A lone tryptophan sits among leucines, valines and many acidic side chains at this site on glutamate racemase from Bacillaceae, the enzyme that supplies D-glutamate for the cell wall. The binder is a nanobody, and each chain is numbered sequentially. Every structure and effect described here is computed, and none comes from a binding experiment.

Target sequence: MRQAIGVIDSGVGGLTVARELMRQLPNEQLIYLGDTKRCPYGPRSKEEVVAFTWQMVNHLLEKNIKLLVVACNTATAFTLEQLQQQLDIPVIGVIQPGARAAIKVSKNKRIGVIGTEGTISSEAYTKALHYIDKSIVVKGLACPAFVPMVEDGILEGEVAEETVKNSLHPLKVNNGIDTLILGCTHYPLIRHLIQKEMGLNIQVICSGEETAREVSLILAYQDLTYQGEEKPNHEFYSTGDLDKFERVANVWFEEPIQYLKPVIID

Starting nanobody: EVQLVESGGGVVQPGGSLRLSCAASGFTVSDYAMYWYRQAAGIERELIATIGISGTAYYVDSVKGRFTISRDNSENTMYLQMNSLRAEDTGLYYCARLRGLLRLKYYWGQGTLVTVSS

Predicted complex (target, then binder):
């Protein structure tokens, strides 16, 4: 099926999910929309996040997409159920895939979750985990210092290590977790620091990688996979600064993106 | 093509000062986090200073208060002002920019030698 996979995010962080989709599904076309003008979503009210998410979704539906990926953890937390109930296409968020993967690897049923304040306060990961196995002990922790640090390009060195150490301290003390879910699209970029701080015995789960795996399964199950041989022409849209978006995308993909346009959705 | 060229190294006495330059081409210095590393003989490269995209400067403890990282967008150049130099500051100084995030690849300059000796 030639139709594109739609990907929405609150900003540039969802590009980590888009990259995984491109890696795991090299023949599928993506149409990415980032609401960079109104980023960040993490500190916003549920009502704002729901309204902003619908504006992005409605725009991508006009592009005749076959599947929607909600890459933003905060948008997934507040809006996914509503989208799944109202849309006629498959809708996949980043929370359930991460929860399923964490349950598969955890041996002691004690699972940590780090994310934005909005994601953690929503308890969306706790609900997803308990839907599968009510006996799971979930330890949520908001890490508000991580997104600004990553977006400033501070990904290694003493300052980055200290920031990660200080932020993760509550999870290291008296928790006994064996698995940690990275519940934010930016956090894979500092996975090495997180792993180092938590130690080798902690299984670190990137929700974006797991989301891309589940998208592949859903495409195959619903017979939506592109079967042709044409190279995909990915499309990227941003509501805010195109120069900033392009710079981040070029570093993250290691090649220039070929199609980037402004969009007005509000 | 991304290129980084360091200059300004030399021989200086303890307590002296040097200003290193990192001339960039193929990108705009203010659009990326940029780094200064140093490498003493027989030791791995050490990150010593960072200037983030925001312009915020970060330093390791051994140089804090003595070194100042800065950039000049009109010259597309990053600088390292080194004051109160010590023998321990002797080494090759490299500037760097991130190339790839998930594998932490960098563009590197060729290095400029700083020798601090009596």

## Design 1: Arg103Asn + Tyr106Lys

In the binder's CDR3, Arg103 forms a salt bridge with target Glu254, while Tyr106 hydrogen-bonds to target Glu156. Replacing both is predicted to improve binding, and this design becomes the running best.

Asn103 only grazes Glu254, but Lys106 forms a salt bridge with Glu156. The new charge pair may be worth more than the lost one, though the two effects cannot be separated.

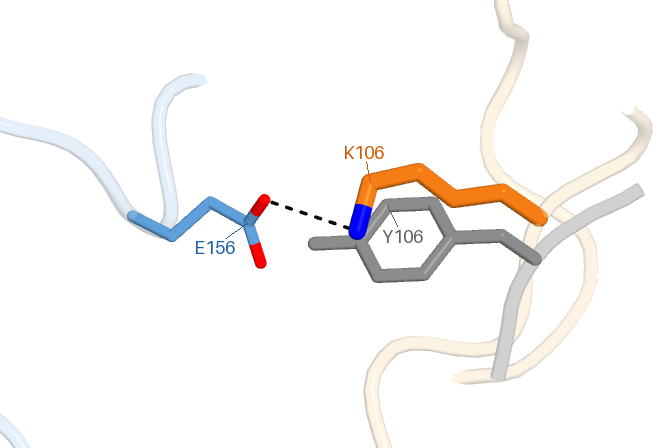
Tyr106Lys beside target Glu156, with the old side chain gray, the new one orange and target residues blue. Here and below, any dashes link polar atoms that lie close in one sampled model; the text goes by what most predictions agree on, which may be fewer bonds.

## Design 2: Thr50Met + Ser54Arg

In CDR2, Thr50 rests against target Ile154 and Ser54 hydrogen-bonds to target Asp152. These substitutions are expected to reduce affinity and are dropped.

Met50 keeps the Ile154 contact. Arg54 gains a salt bridge with target Glu151 but gives up the side-chain hydrogen bond to Asp152, possibly a poor trade.

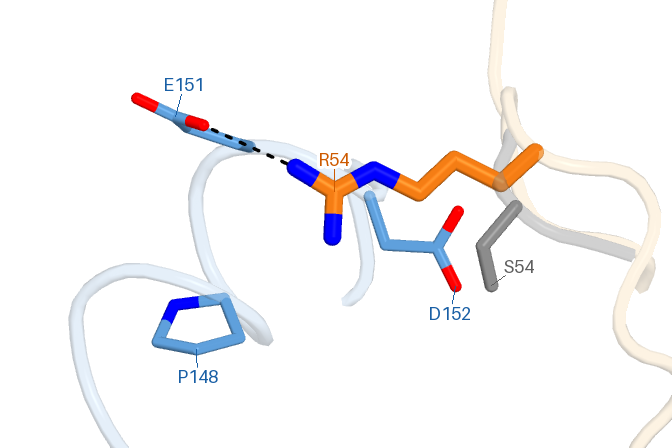
Ser54Arg with target Pro148, Glu151 and Asp152.

## Design 3: Ile53Val + Asn103Glu

Binder Ile53 holds target Asp152 through packing and backbone hydrogen bonds, while Asn103 is at the fringe of the interface. Predicted binding is essentially unchanged, so the running best stays.

Val53 preserves the same contacts. Salt bridges form from Glu103 to target Arg19 and from binder Arg99 to target Glu254, but the one from binder Asp31 to target Arg247 disappears. Gains and losses may cancel.

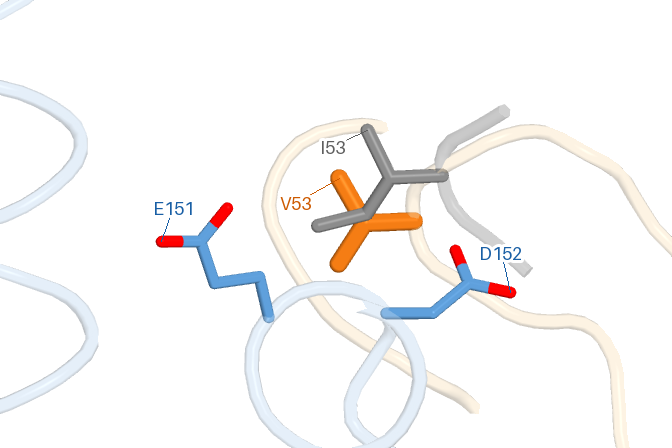
Ile53Val next to target Glu151 and Asp152.

## Design 4: Ala33Gln + Lys105Tyr

Ala33 in CDR1 lies against target Gly153, and Lys105 in CDR3 has no lasting partner. The pair is predicted to weaken binding severely and is discarded.

No reliable bound arrangement emerges, so contacts cannot explain the result. Glutamine may be too large to sit so near the target backbone, but Tyr105 could also contribute.

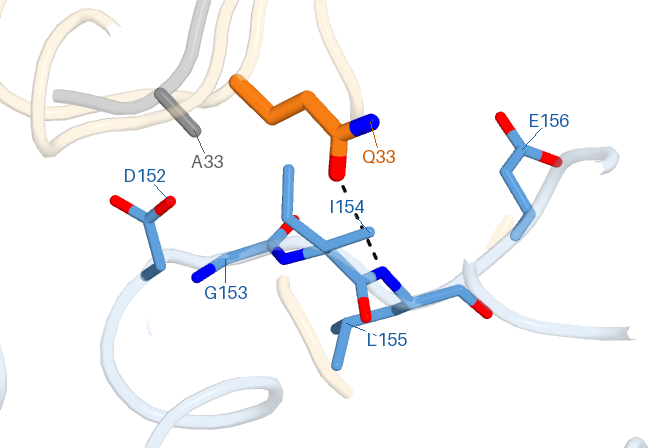
Ala33Gln and the target stretch from Asp152 to Glu156.

## Design 5: Leu101Phe + Leu104Ala

In CDR3, Leu101 touches the target's hydrophobic patch of Leu189, Val251 and Trp252, and Leu104 touches target Leu155. This combination is expected to enhance affinity, and both substitutions are carried forward.

Ala104 loses steady contact, while Phe101 covers the patch and extends to target Gly153 and Leu155. Its backbone hydrogen-bonds to those of Val251 and Trp252, binder Leu102 adds a backbone bond to Trp252, and binder Arg99 pairs with target Glu254. The larger ring plausibly fills the patch better and helps seat the loop.

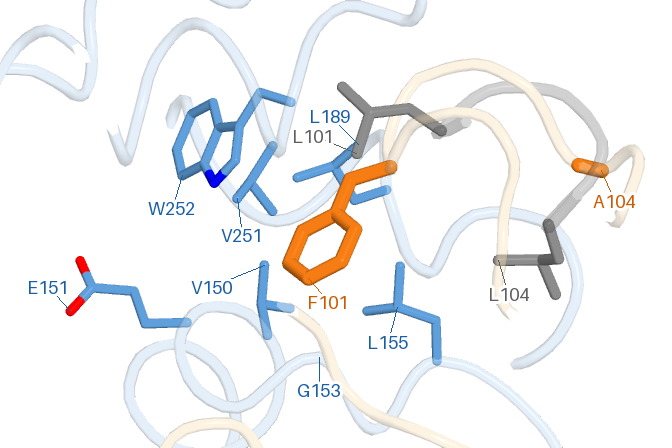
Leu101Phe + Leu104Ala among target Leu155, Leu189, Val251 and Trp252.

## Design 6: Leu98Trp + Phe101Arg

Leu98 in CDR3 leans on target Leu155, and Phe101 occupies the hydrophobic patch. Changing both is predicted to impair binding greatly, and neither change is kept.

The nanobody can no longer be placed with confidence. Burying a charged arginine among nonpolar residues is a likely cost, and the bulk of tryptophan may add to it.

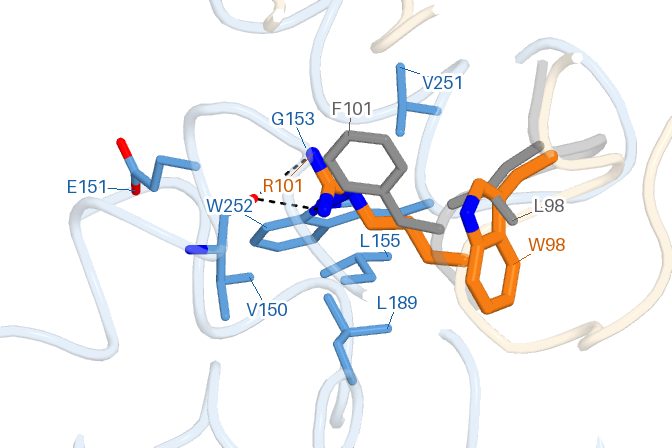
Leu98Trp + Phe101Arg with target Leu155, Leu189, Val251 and Trp252.

## Design 7: Gly52Ala + Asn103Leu

Gly52 in CDR2 brushes target Asp152 and Ile154, and in the running best Asn103 now hydrogen-bonds to target Glu254. The substitutions are predicted to weaken binding and are set aside.

Ala52 presses against both of those neighbours, while Leu103 finds no stable partner. The nanobody shifts, losing the links from its Tyr58 to Asp152 and its Arg99 to Glu254. The added methyl may crowd CDR2, and leucine cannot replace asparagine's hydrogen bond.

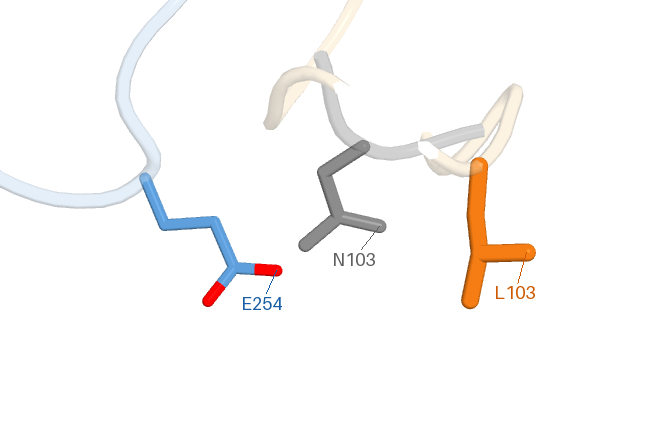
Asn103Leu near target Glu254.

## Design 8: Gly100Asp

Gly100 in CDR3 skims the target from Val251 to Glu254. This single substitution is expected to reduce affinity sharply, so glycine stays.

Asp100 puts a negative charge next to Glu254, and binder Phe101 and Leu102 lose their backbone bonds to target Trp252. Repulsion probably adds to the difficulty of fitting a side chain where the loop passes so close.

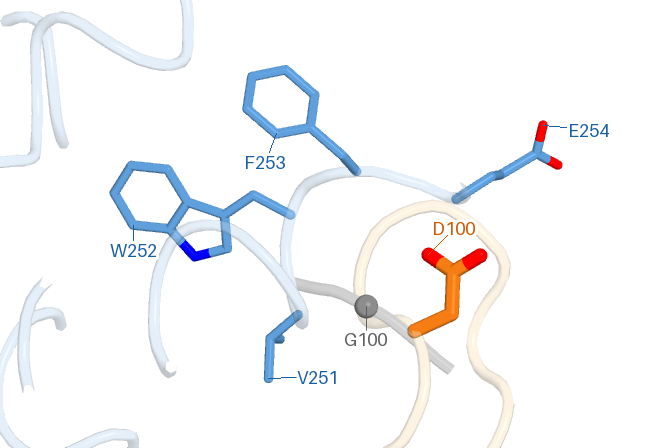
Gly100Asp alongside target Val251, Trp252, Phe253 and Glu254.

## Design 9: Leu98Tyr

Binder Leu98 makes a nonpolar contact with target Leu155. Tyrosine here is predicted to strengthen binding and joins the running best.

The ring keeps that contact, and Tyr98 adds a hydrogen bond to target Glu156. Tyrosine seems to suit this boundary between greasy and acidic surfaces, even though binder Asp61 again sits near the like charge of target Glu158.

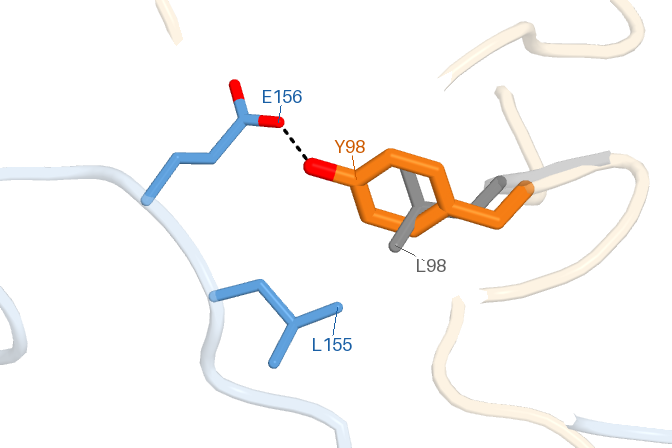
Leu98Tyr with target Leu155 and Glu156.

## Design 10: Ser54Asn + Tyr98Trp

The hydroxyls of binder Ser54 and Tyr98 bond to target Asp152 and Glu156, respectively. Exchanging these residues is predicted to impair binding substantially, and the running best stands.

Asn54 still bonds to Asp152. Trp98 lies against target Leu155 and Glu156 without the hydrogen bond, which may account for part of the loss.

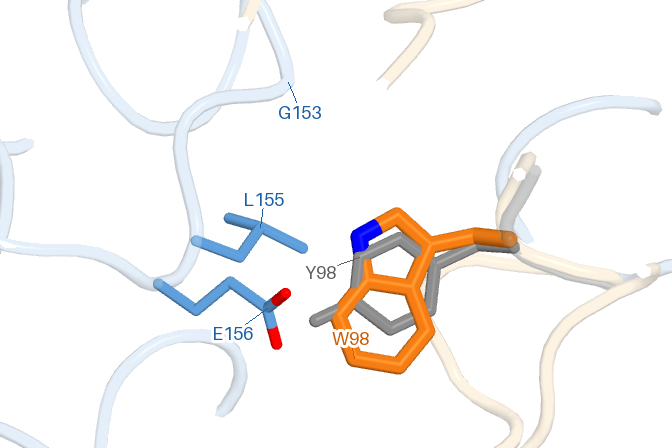
Tyr98Trp beside target Gly153, Leu155 and Glu156.

## Design 11: Tyr98Ile + Phe101Tyr

Both binder rings touch target Leu155, with Tyr98 also reaching Glu156 and Phe101 covering the patch. Together the substitutions are expected to reduce affinity steeply, and they are not retained.

Ile98 hardly reaches Leu155 and cannot bond to Glu156. Tyr101 stays on the patch but loses its backbone bond to target Trp252, perhaps because its hydroxyl fits poorly there. Binder Tyr58 also loses its bond to target Asp152.

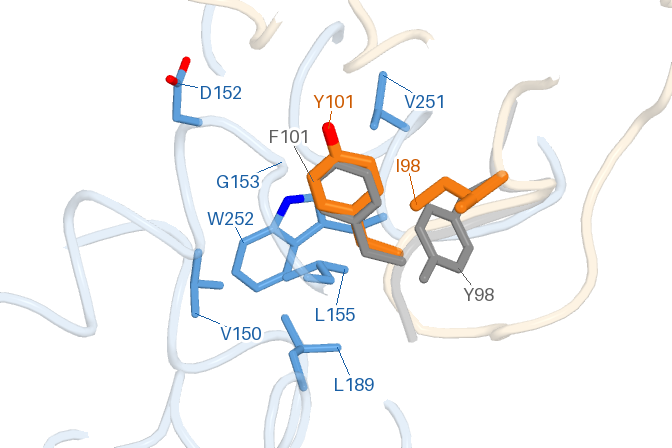
Tyr98Ile + Phe101Tyr amid target Leu155, Leu189, Val251 and Trp252.

## Design 12: Tyr32Val + Ile53Gln

Tyr32 in CDR1 sits against target Val251, and Ile53 in CDR2 against target Asp152. This pair is predicted to weaken binding greatly and is left behind.

Both new residues keep those contacts, and only the bond from binder Tyr58 to Asp152 is lost. The contacts do little to explain so large an effect.

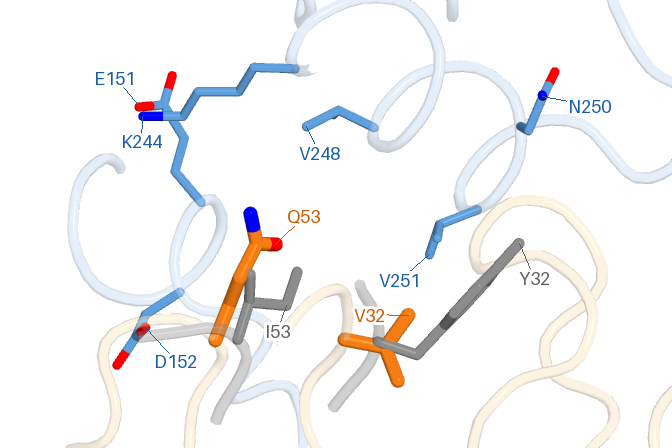
Tyr32Val + Ile53Gln near target Glu151, Asp152, Asn250 and Val251.

## Design 13: Ser54Tyr + Phe101Val

Binder Ser54 hydrogen-bonds to target Asp152, while Phe101 spans the hydrophobic patch. Their replacement is predicted to impair binding severely, so both remain as they are.

Tyr54 touches target Glu151 and Asp152 but lacks serine's side-chain bond. Val101 loses contact with target Gly153 and the backbone bond to target Trp252, suggesting that it is too short for the patch.

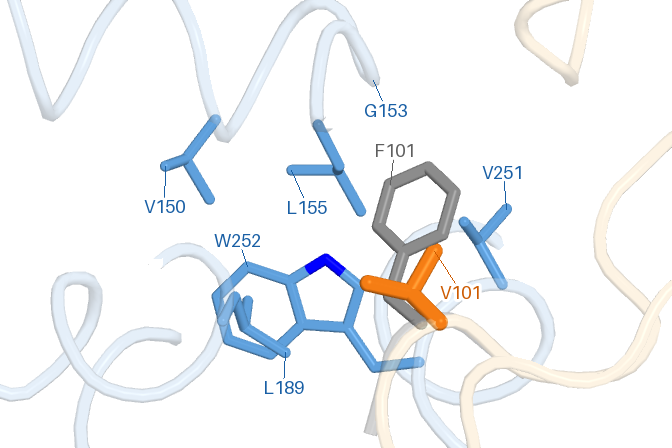
Phe101Val with target Gly153, Leu155, Leu189, Val251 and Trp252.

## Design 14: Gly100Phe + Asn103Trp

Binder Gly100 passes lightly over the target around Trp252, and Asn103 bonds to target Glu254. The two aromatic substitutions are expected to reduce affinity by a wide margin and are dropped.

Phe100 enters the patch that Phe101 occupies in the running best, Phe101 picks up target Thr16 and Arg19, and Trp103 meets target His192. Binder Thr50, Tyr58 and Val60 all lose interactions, so crowding in CDR3 may disturb the wider interface.

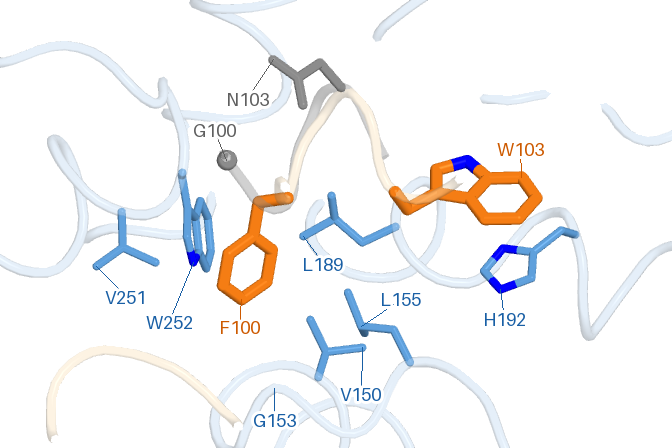
Gly100Phe + Asn103Trp among target Leu155, Leu189, His192, Val251 and Trp252.

## Design 15: Ile53Asn + Arg99His

Binder Ile53 rests on target Asp152, and Arg99 forms a salt bridge with target Glu254. These substitutions are predicted to weaken binding considerably, and neither is adopted.

Asn53 adds a hydrogen bond to the backbone of target Glu151, while His99 touches Glu254 without a salt bridge. Losing that charge pair could be costly, as could placing a polar side chain at position 53.

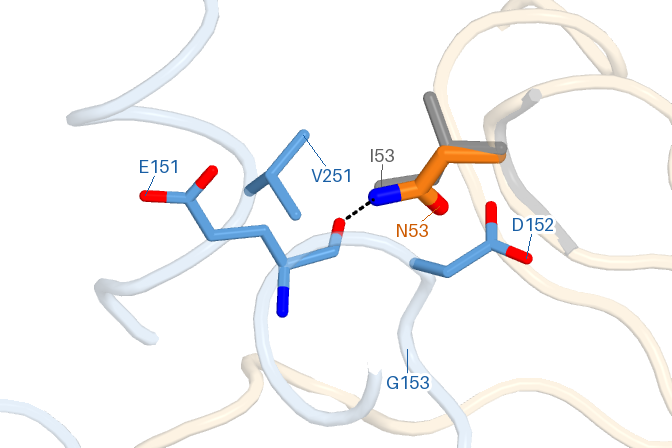
Ile53Asn beside target Glu151, Asp152, Gly153 and Val251.

## What the predictions favor

Design 9 is the overall best, carrying Leu98Tyr + Leu101Phe + Arg103Asn + Leu104Ala + Tyr106Lys. Together these are predicted to improve binding greatly over the start, with a confidently modelled interface.

Final nanobody: EVQLVESGGGVVQPGGSLRLSCAASGFTVSDYAMYWYRQAAGIERELIATIGISGTAYYVDSVKGRFTISRDNSENTMYLQMNSLRAEDTGLYYCARYRGFLNAKKYWGQGTLVTVSS

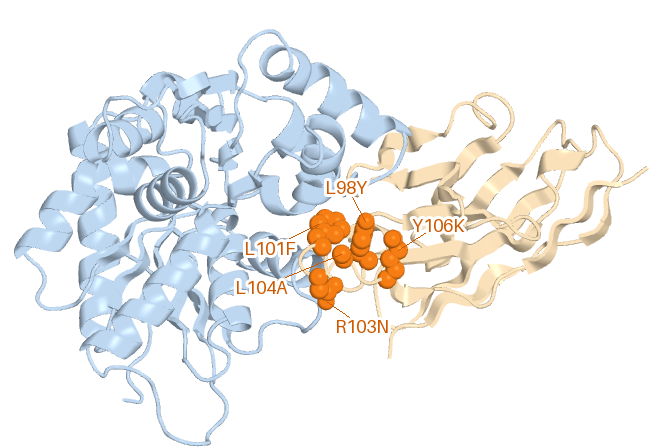
The whole final complex, with the target pale blue, the binder pale orange and side chains that differ from the start as orange spheres.

On the target's hydrophobic patch around Trp252, the predictions favor phenylalanine at binder position 101, flanked by Gly100 and Leu102, so that CDR3 can bond backbone to backbone. The acidic rim calls for hydrogen-bond donors and well-placed positive charges: binder Tyr37, Tyr98 and Lys106 for target Glu156, Arg99 and Asn103 for target Glu254, and Ser54 and Tyr58 for target Asp152. Along the target's Asp152 to Ile154 stretch, the favored designs keep small residues at binder positions 33 and 52, with isoleucine or valine at 53.

The predictions disfavor acid or bulk at binder position 100, a charged, polar or small residue at 101, and side chains at 98 that give up the bond to Glu156. Only Leu98Tyr and Gly100Asp are tested alone, so the firmest preferences are for tyrosine over leucine at 98 and glycine over aspartate at 100.